A helical binder lying across a β-sheet has to cover exposed hydrophobic and aromatic side chains while satisfying the polar groups scattered among them. The site on this bacterial DUF4440 domain-containing protein poses that problem, with its mixture of nonpolar, hydroxyl, amide and charged residues on strands and adjoining loops.

Target sequence: MRQSKIPLGSGGLAAFVGRSLSMNDIYKINVAKTEFREAYNTGDVDRLLAVFAYEGFTSMFEGGPSQFGGRARSSLRDEAAKLFADCSVQLSLIIIDIVVQGSTAYDYGWHEFTLSPKDGGEPIRKRLRYFELWSKDPSDEWKITLHINNQDVREELGGSVSHWFLGEEHSATVN

Starting minibinder, 64 residues: MSESEEIFDKLAAKFEGENDPYLRSALKGLRRFVKKSKYEFSREEILEMLLAAREAVRERKRRE

This is the structural model for those sequences.
């Protein structure tokens, strides 16, 4: 049996204390997700990296291999820096669910990107389905420890952006 | 039940034997992600998800 992790209207509002504790963690995760969104929207690499666990995280971005620890962080840094140098980015979050279980949590949904090339080319729109895992660190802050995404099979717009997080150029477009 | 869900359940059984509540939580979330995704995951992709989740949990343990 599944219920929403935003507990408005559920269960007759019985567990006020439990609801308050859960809302605090959900609130903190939503703040971190806002930082994630705004890092893309302002082209801020350090702000983006700050949402991820400092000592390491695992990434599985569409088009590339799983990466761990410092390699995941340095790869994300390099790819985000390249993206922000080439494009203005607008990211919208579509969050299906946030589930908190003690000091871990997960959420999933869609990320909708609009990439506007700074050289004046046509914007590229991309919808990625994502899953991410969170852990509460010793400072009581929620950080991403796992991020998985893939291209949604529904077509939104033309253009290929599946490799821009991973550093691998899609060979079909090289001349 | 999709082919992706069947492959997930078969492979995940090996990871669930670690009896770690954080890993169990991650696997539950991943299972739901696979179920709700319109994308059909290959066996290799599912294995990579499971390995990634286990590594993330192990990295967290090392910090504790």
């Amino acid at each position: 049996m599944r219920q929403s992790k935003i507990p408005l209207g559920s269960g007759g509002l019985a567990a006020f204390v439990g609801r308050s504790l859960s809302m605090n963690d959900i609130y903190k995760i939503n703040v971190a997700k806002t930082e994630f969104r705004e890092a893309y929207n302002t082209g801020d690499v350090d702000r983006l990296l700050a949402v991820f666990a400092y000592e390491g995280f695992t990434s599985m971005f569409e088009g590339g291999p799983s990466q761990f620890g410092g390699r995941a962080r340095s790869s994300l840094r390099d790819e985000a820096a390249k993206l922000f140098a080439d494009c203005s980015v607008q990211l919208s979050l579509i969050i299906i669910d946030i589930v908190v279980q003690g000091s871990t949590a997960y959420d999933y949904g869609w990320h909708e990107f609009t990439l506007s090339p700074k050289d004046g080319g046509e914007p590229i729109r991309k919808r990625l389905r994502y899953f991410e895992l969170w852990s509460k660190d010793p400072s009581d802050e929620w950080k991403i420890t796992l991020h998985i995404n893939n291209q949604d099979v529904r077509e939104e717009l033309g253009g290929s952006v599946s490799h821009w997080f991973l550093g691998e150029e899609h060979s079909a477009t090289v001349n | 039940m999709s082919e992706s869900e069947e492959i997930f359940d078969k492979l995940a059984a090996k990871f669930e034997g670690e009896n770690d509540p954080y890993l169990r939580s991650a696997l539950k979330g991943l299972r739901r992600f696979v179920k709700k995704s319109k994308y059909e995951f290959s066996r290799e992709e599912i294995l990579e998800m499971l390995l990634a989740a286990r590594e993330a949990v192990r990295e967290r343990k090392r910090r504790e």

All structures and binding outcomes here are computed predictions, with no affinity measurements behind them. The binder meets the target through its second and third helices and the loop between them. Each variant is built on the incumbent, the best design so far, and compared with it. Replacements are always in the binder.

The first variant combines Arg32Ala in helix 2 with Ala56Val in helix 3, where the original residues rest against target Tyr108 and Thr145, respectively. It is annotated as affinity-preserving in the prediction, and the starting design remains the incumbent. Ala32 still touches Tyr108, and Val56 adds target Leu133 to its Thr145 contact. Either both replacements are tolerated or their effects offset each other.

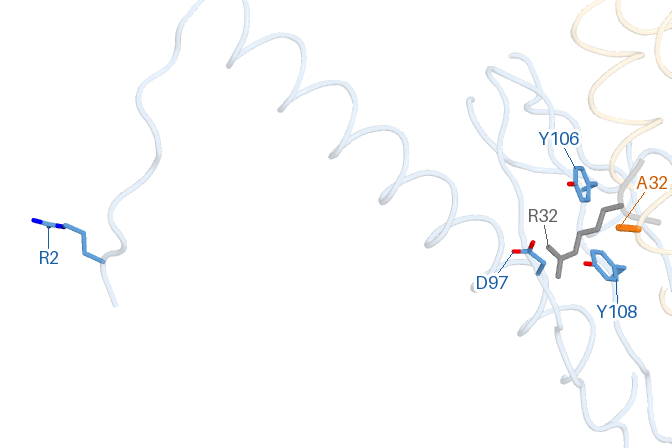
Arg32Ala is shown near target Asp97, Tyr106 and Tyr108, with the old side chain gray, the new one orange and target residues blue. Only one of the repeated predictions is pictured each time, with dashes for its possible hydrogen bonds; the text follows the consensus of the predictions, so the two can differ.

Leu30Phe enlarges a helix 2 residue that lies against target Phe131. It is likely a setback for predicted binding and is not kept. The variant cannot be placed on the target with confidence, so its contacts are unknown. A rigid ring may not fit the space that leucine occupies.

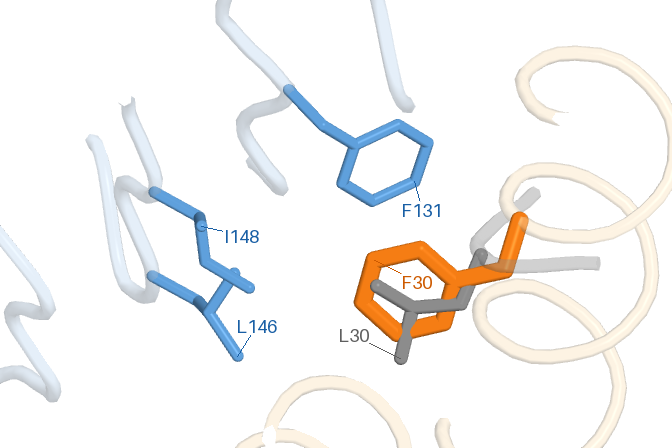
Leu30Phe is shown with target Phe131, Leu146 and Ile148.

Arg32Trp puts an indole in place of the arginine lying on target Tyr108. It is expected to leave binding about as is, and the incumbent stands. Trp32 contacts target Ile96 and Trp110 instead, while binder Lys36 loses its packing against Tyr108. One set of contacts appears to be traded for another of similar value.

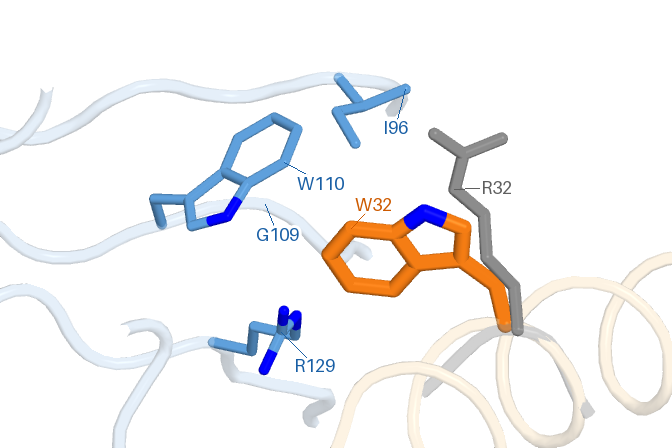
Arg32Trp is shown near target Ile96, Trp110 and Arg129, with the old binder laid onto the new pose.

The next variant pairs Leu30Phe, at the contact with target Phe131, with Arg63Ala, which shortens a helix 3 residue touching target Glu55. The prediction: a worse binder, which is set aside. No reliable binding mode emerges. Since Leu30Phe fares similarly alone, the result says little about Arg63Ala.

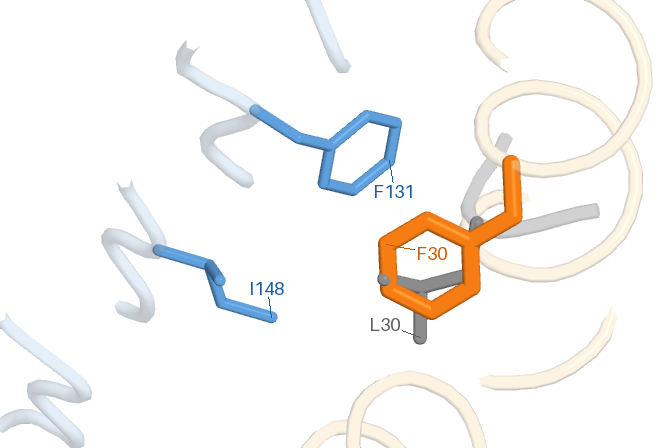
Leu30Phe, from the double variant, is shown with target Phe131 and Ile148.

Phe33Ile replaces the helix 2 ring that sits on target Arg129, Tyr130 and Phe131. The variant is annotated as strongly affinity-lowering in the model and is dropped. Its position on the target is unresolved. Isoleucine is hydrophobic, but it is shorter and β-branched, and probably cannot cover this stretch of strand as a flat ring does.

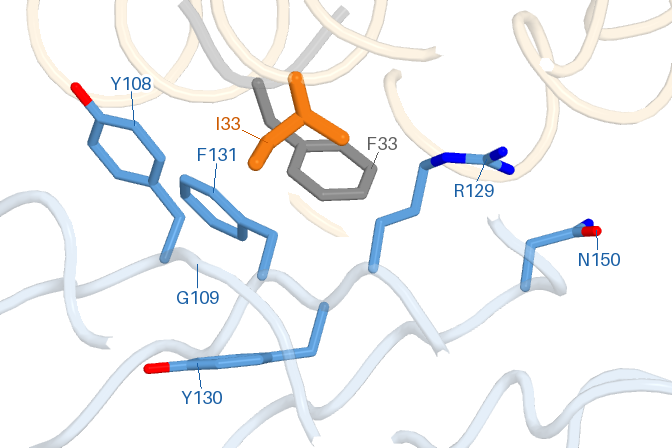
Phe33Ile is shown with target Tyr108, Arg129, Tyr130 and Phe131.

Met49Leu alters a helix 3 residue that contacts target Met60 and Ile148. It is likely a setback for computed affinity, and methionine stays. Leu49 retains Ile148 but no longer reaches Met60, which suggests that a longer, unbranched chain is needed to span the two.

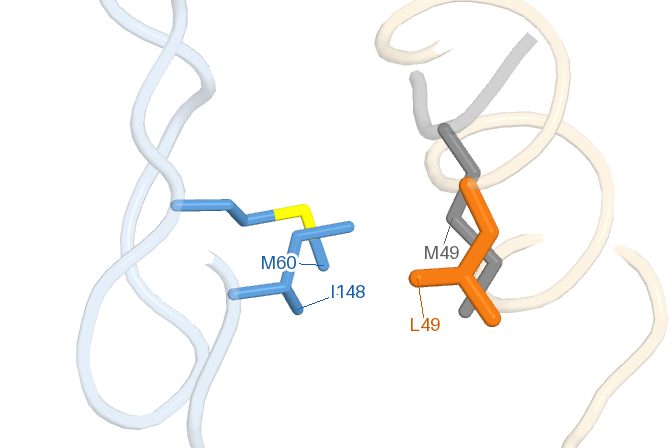
Met49Leu is shown with target Met60 and Ile148.

Ser37Asn changes a residue in the binder's loop that rests against target Arg129. It is expected to improve binding, and the variant becomes the incumbent. Asn37 keeps that contact and forms hydrogen bonds with Arg129 and target Asn150. Elsewhere, binder Arg60 gains contact with target Thr104, while binder Tyr22 loses its hydrogen bond to target Ser103 and binder Arg63 leaves target Glu55. The amide, which can both donate and accept, probably reaches polar partners that the short serine cannot.

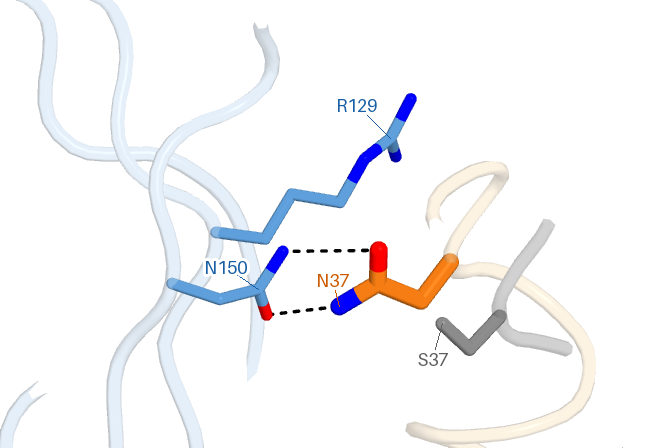
Ser37Asn is shown with target Arg129 and Asn150.

Glu48Gln neutralizes a helix 3 residue that lies on target Met60 and hydrogen-bonds to the backbone of target Ser66. The modelled result: a worse binder, so glutamate is retained. Gln48 still touches Met60, but the hydrogen bond disappears, and renewed contact between binder Arg63 and target Glu55 does not make up the difference. A carboxylate is a stronger acceptor than an amide and may hold this target loop better.

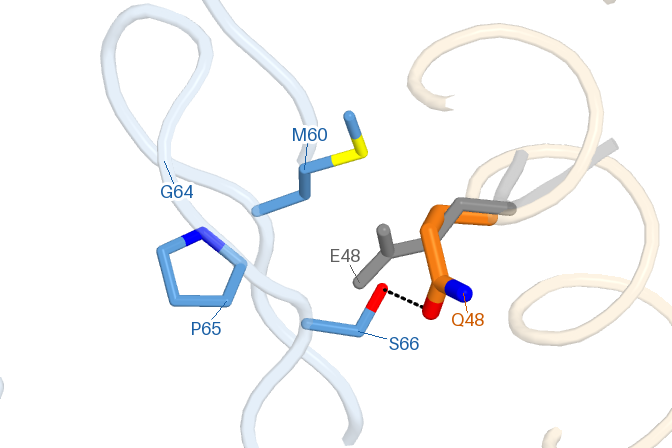
Glu48Gln is shown with target Met60, Pro65 and Ser66.

Leu30Trp and Phe33Leu together enlarge the residue against target Phe131 and shrink the one across target Arg129, Tyr130 and Phe131. The variant is annotated as strongly affinity-lowering by prediction and is discarded. It yields no dependable model of the complex. Neither replacement is isolated, although each echoes an earlier predicted loss: added bulk at position 30 and removal of the ring at 33.

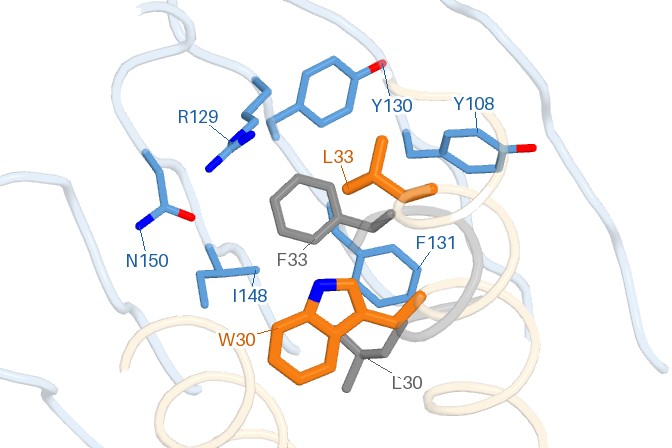
Phe33Leu and Leu30Trp are shown with target Tyr108, Arg129, Phe131 and Ile148.

Gly29Asn adds a side chain where helix 2 only grazes target Tyr106 and Phe131. It is likely a major setback for predicted binding, and glycine stays. The binder's placement becomes uncertain. The sparse contacts of glycine may reflect a close approach of helix to sheet, with no room for an amide.

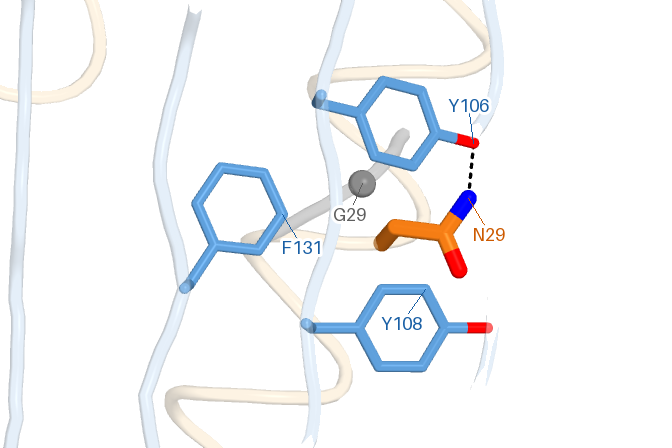
Gly29Asn is shown with target Tyr106, Tyr108 and Phe131.

Ser25Leu replaces a helix 2 hydroxyl that hydrogen-bonds to target Gln101. It is expected to improve binding greatly, and this variant, which also carries Asn37, becomes the incumbent. Leu25 lies across target Gln101, Thr104, Ala105 and Tyr106. Gln101 now bonds to the backbone of binder Pro21, binder Arg32 reaches target Asp97, and binder Arg63 bonds to the backbone of target Glu55. Leucine probably buries the nonpolar faces of this polar-looking patch, at little cost because Gln101 finds another partner.

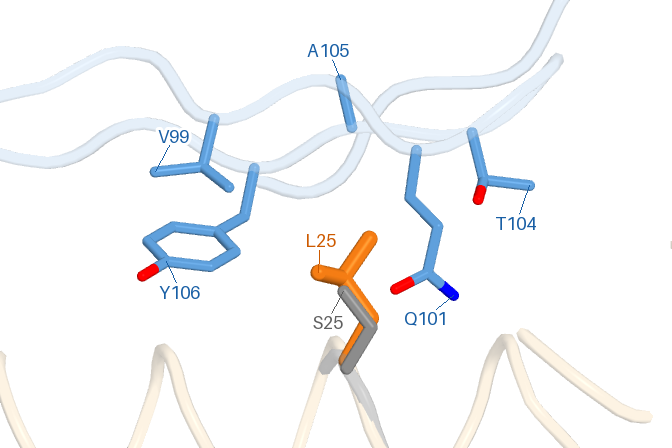
Ser25Leu is shown with target Gln101, Thr104, Ala105 and Tyr106.

Ala26Val and Phe33Asp both fall in helix 2, where the alanine touches target Leu133 and the phenylalanine now contacts target Arg129, Tyr130, Phe131 and Ile148. The prediction: a far worse binder, and neither replacement is kept. No trustworthy pose is obtained. Exchanging a ring for a small charged group on a largely hydrophobic patch is a plausible cause, even with Arg129 nearby, but crowding by Val26 cannot be excluded.

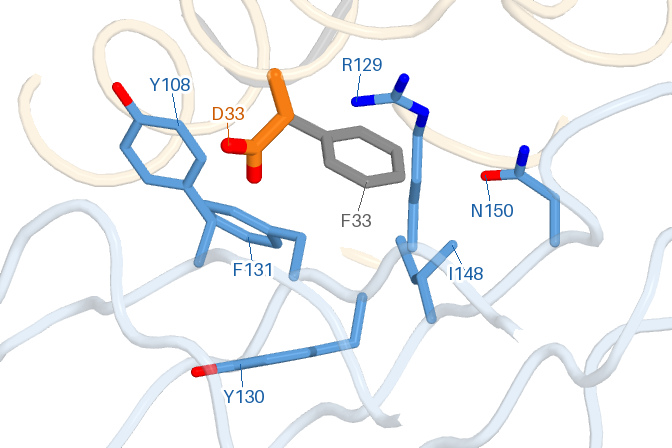
Phe33Asp is shown with target Arg129, Tyr130, Phe131 and Ile148, with the variant laid onto the earlier design's pose.

Glu6Lys reverses a charge in helix 1 that has no consistent target contact, and Phe33Tyr adds a hydroxyl to the ring on target Arg129, Tyr130, Phe131 and Ile148. The variant is annotated as affinity-enhancing in the model, and both replacements pass into the new incumbent. Lys6 likewise has no regular partner. Tyr33 keeps the packing on Arg129 through Phe131, touches target Tyr108 in place of Ile148, and hydrogen-bonds to target Asn150 and to Arg129, including its backbone. Binder Phe41 gains contact with Arg129, while the backbone of binder Glu40 loses a hydrogen bond to target Arg154. An aromatic ring with added polar anchoring is an attractive explanation, but no variant separates it from Glu6Lys.

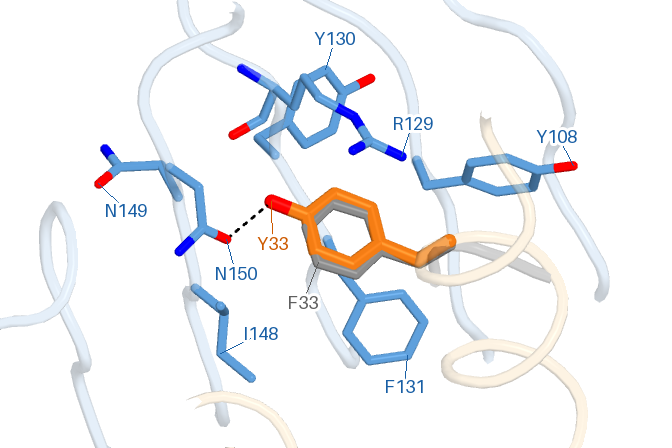
Phe33Tyr is shown with target Tyr108, Arg129, Tyr130, Phe131 and Asn150.

Leu25Arg replaces the leucine covering target Gln101, Thr104, Ala105 and Tyr106, and is paired with Glu59Met, at a helix 3 residue that only brushes target Glu55. The pair is likely a severe setback for computed affinity and is not adopted. Arg25 touches and hydrogen-bonds to Gln101 but gives up the rest of the patch, while Met59 settles against target Gly56 and Phe57. Binder Pro21 loses its bond to Gln101, and binder Arg32 loses its contact with target Asp97 and its bond to target Tyr108. Loss of the leucine packing may be responsible, though the replacements are not separated.

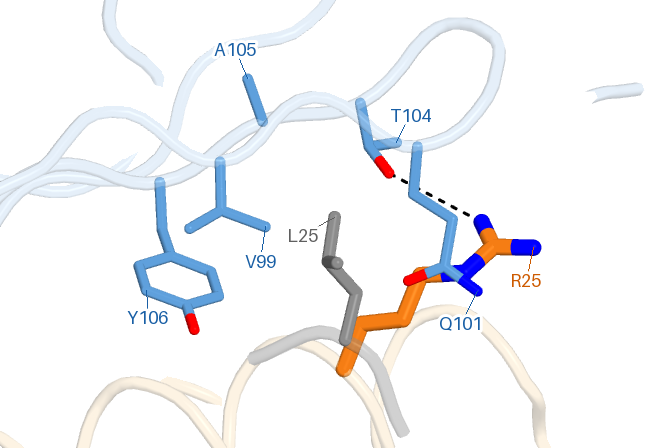
Leu25Arg is shown with target Gln101, Thr104, Ala105 and Tyr106.

Glu59Arg, on its own, reverses the charge of the residue brushing target Glu55. It is expected to leave binding essentially unchanged, so the incumbent remains. Arg59 makes only glancing contact with target Thr58, Phe68 and Gly69. The position seems too peripheral for its charge to matter much.

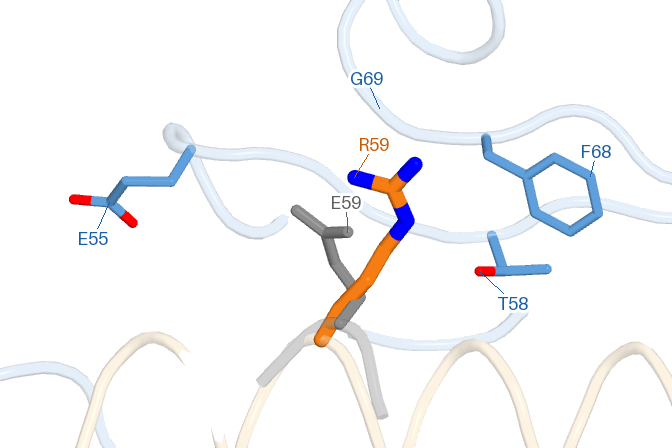
Glu59Arg is shown with target Glu55, Thr58, Phe68 and Gly69.

Gly29Glu introduces a carboxylate at the glycine skimming target Tyr106 and Phe131. The computed outcome: a far worse binder, which is not carried forward. The binder adopts a different pose, with Glu29 against target Gln101 and hydrogen-bonded to target Thr104. As with asparagine, the original arrangement probably cannot accommodate the polar side chain, and the new contacts reflect displacement.

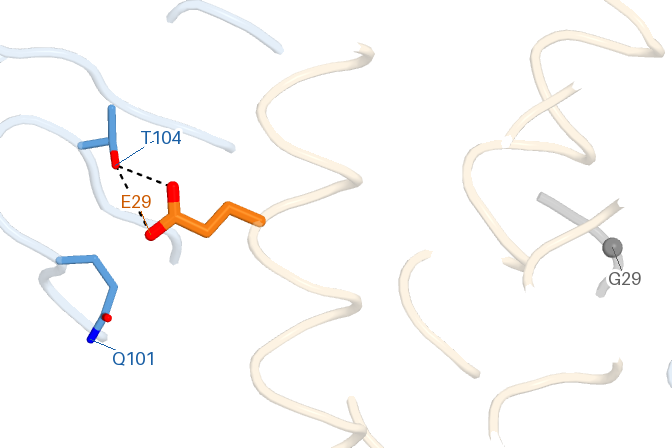
Gly29Glu is shown with target Gln101 and Thr104, with the old binder laid onto the new pose.

Tyr33Ile removes the ring that lies on target Tyr108, Arg129, Tyr130 and Phe131 and bonds to Arg129 and Asn150. The variant is annotated as strongly affinity-lowering by prediction, and tyrosine stays. Ile33 touches only Tyr108 and Phe131, without the hydrogen bonds. Binder Phe41 leaves Arg129, and binder Arg32 trades its Asp97 contact and Tyr108 bond for packing on target Tyr106. Together with Phe33Ile, this suggests that hydrophobicity alone cannot substitute for the ring's shape and reach.

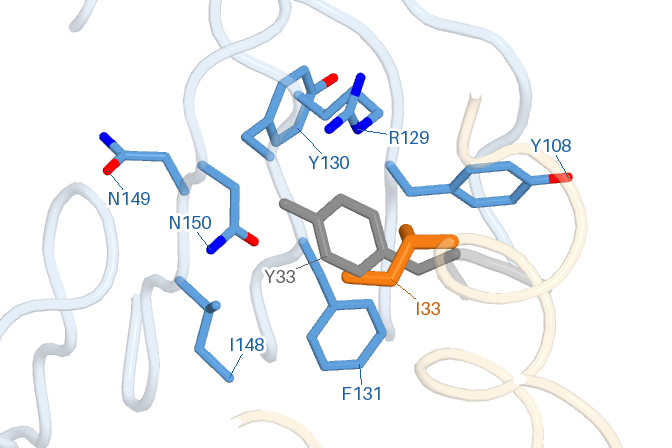
Tyr33Ile is shown with target Tyr108, Arg129, Phe131 and Asn150.

Ala53Phe enlarges a helix 3 residue in faint contact with target Leu146. It is likely a large setback for modelled binding and is not kept. Phe53 does pack against target Phe131 and Leu146, but binder Pro21 loses its bond to target Gln101, and binder Arg32 loses its Asp97 contact and Tyr108 bond. The ring may act as a wedge, gaining local contact while unseating helix 2.

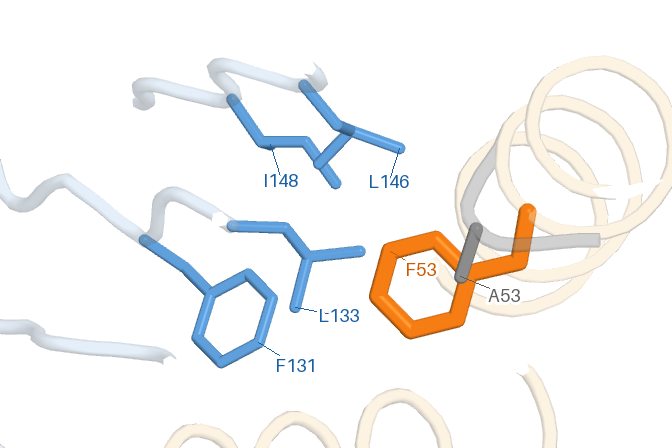
Ala53Phe is shown with target Phe131, Leu133, Leu146 and Ile148.

The best design overall carries Glu6Lys, Ser25Leu, Phe33Tyr and Ser37Asn. It is predicted to bind far better than the starting design, and its interface is modelled with confidence.

Final sequence: MSESEKIFDKLAAKFEGENDPYLRLALKGLRRYVKKNKYEFSREEILEMLLAAREAVRERKRRE

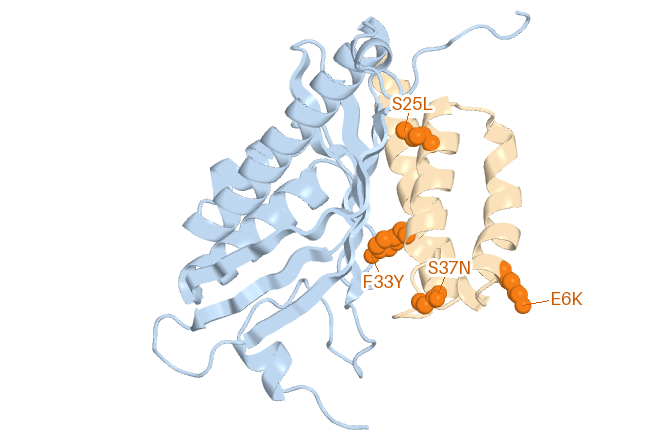
The final complex is shown with the target pale blue, the binder pale orange and the side chains that differ from the start as orange spheres.

For this target, the predictions favor a closely seated helix 2 with leucine at binder position 25, covering target Gln101 and Thr104 through Tyr106, and an aromatic ring at 33, over target Arg129 through Phe131. Tyrosine there adds hydrogen bonds, although its advantage over phenylalanine is not isolated. Between them, glycine at 29 and leucine at 30 appear to suit the limited space near target Phe131. On helix 3, the predictions favor methionine at 49 to span target Met60 and Ile148, glutamate at 48 to bond with target Ser66, and a small residue at 53. Asparagine is preferred to serine at loop position 37, although its hydrogen bonds are not among the final model's contacts.

Binder position 59 accepts either charge. Position 32 tolerates change in the starting design, but in the final model its arginine forms a salt bridge with target Asp97 and bonds to Tyr106 and Tyr108, so that freedom may not persist. The predictions disfavor polar side chains at 29, aromatic bulk at 30 or 53, loss of the ring at 33, a shorter branched chain at 49, a neutral amide at 48 and, less certainly, arginine at 25.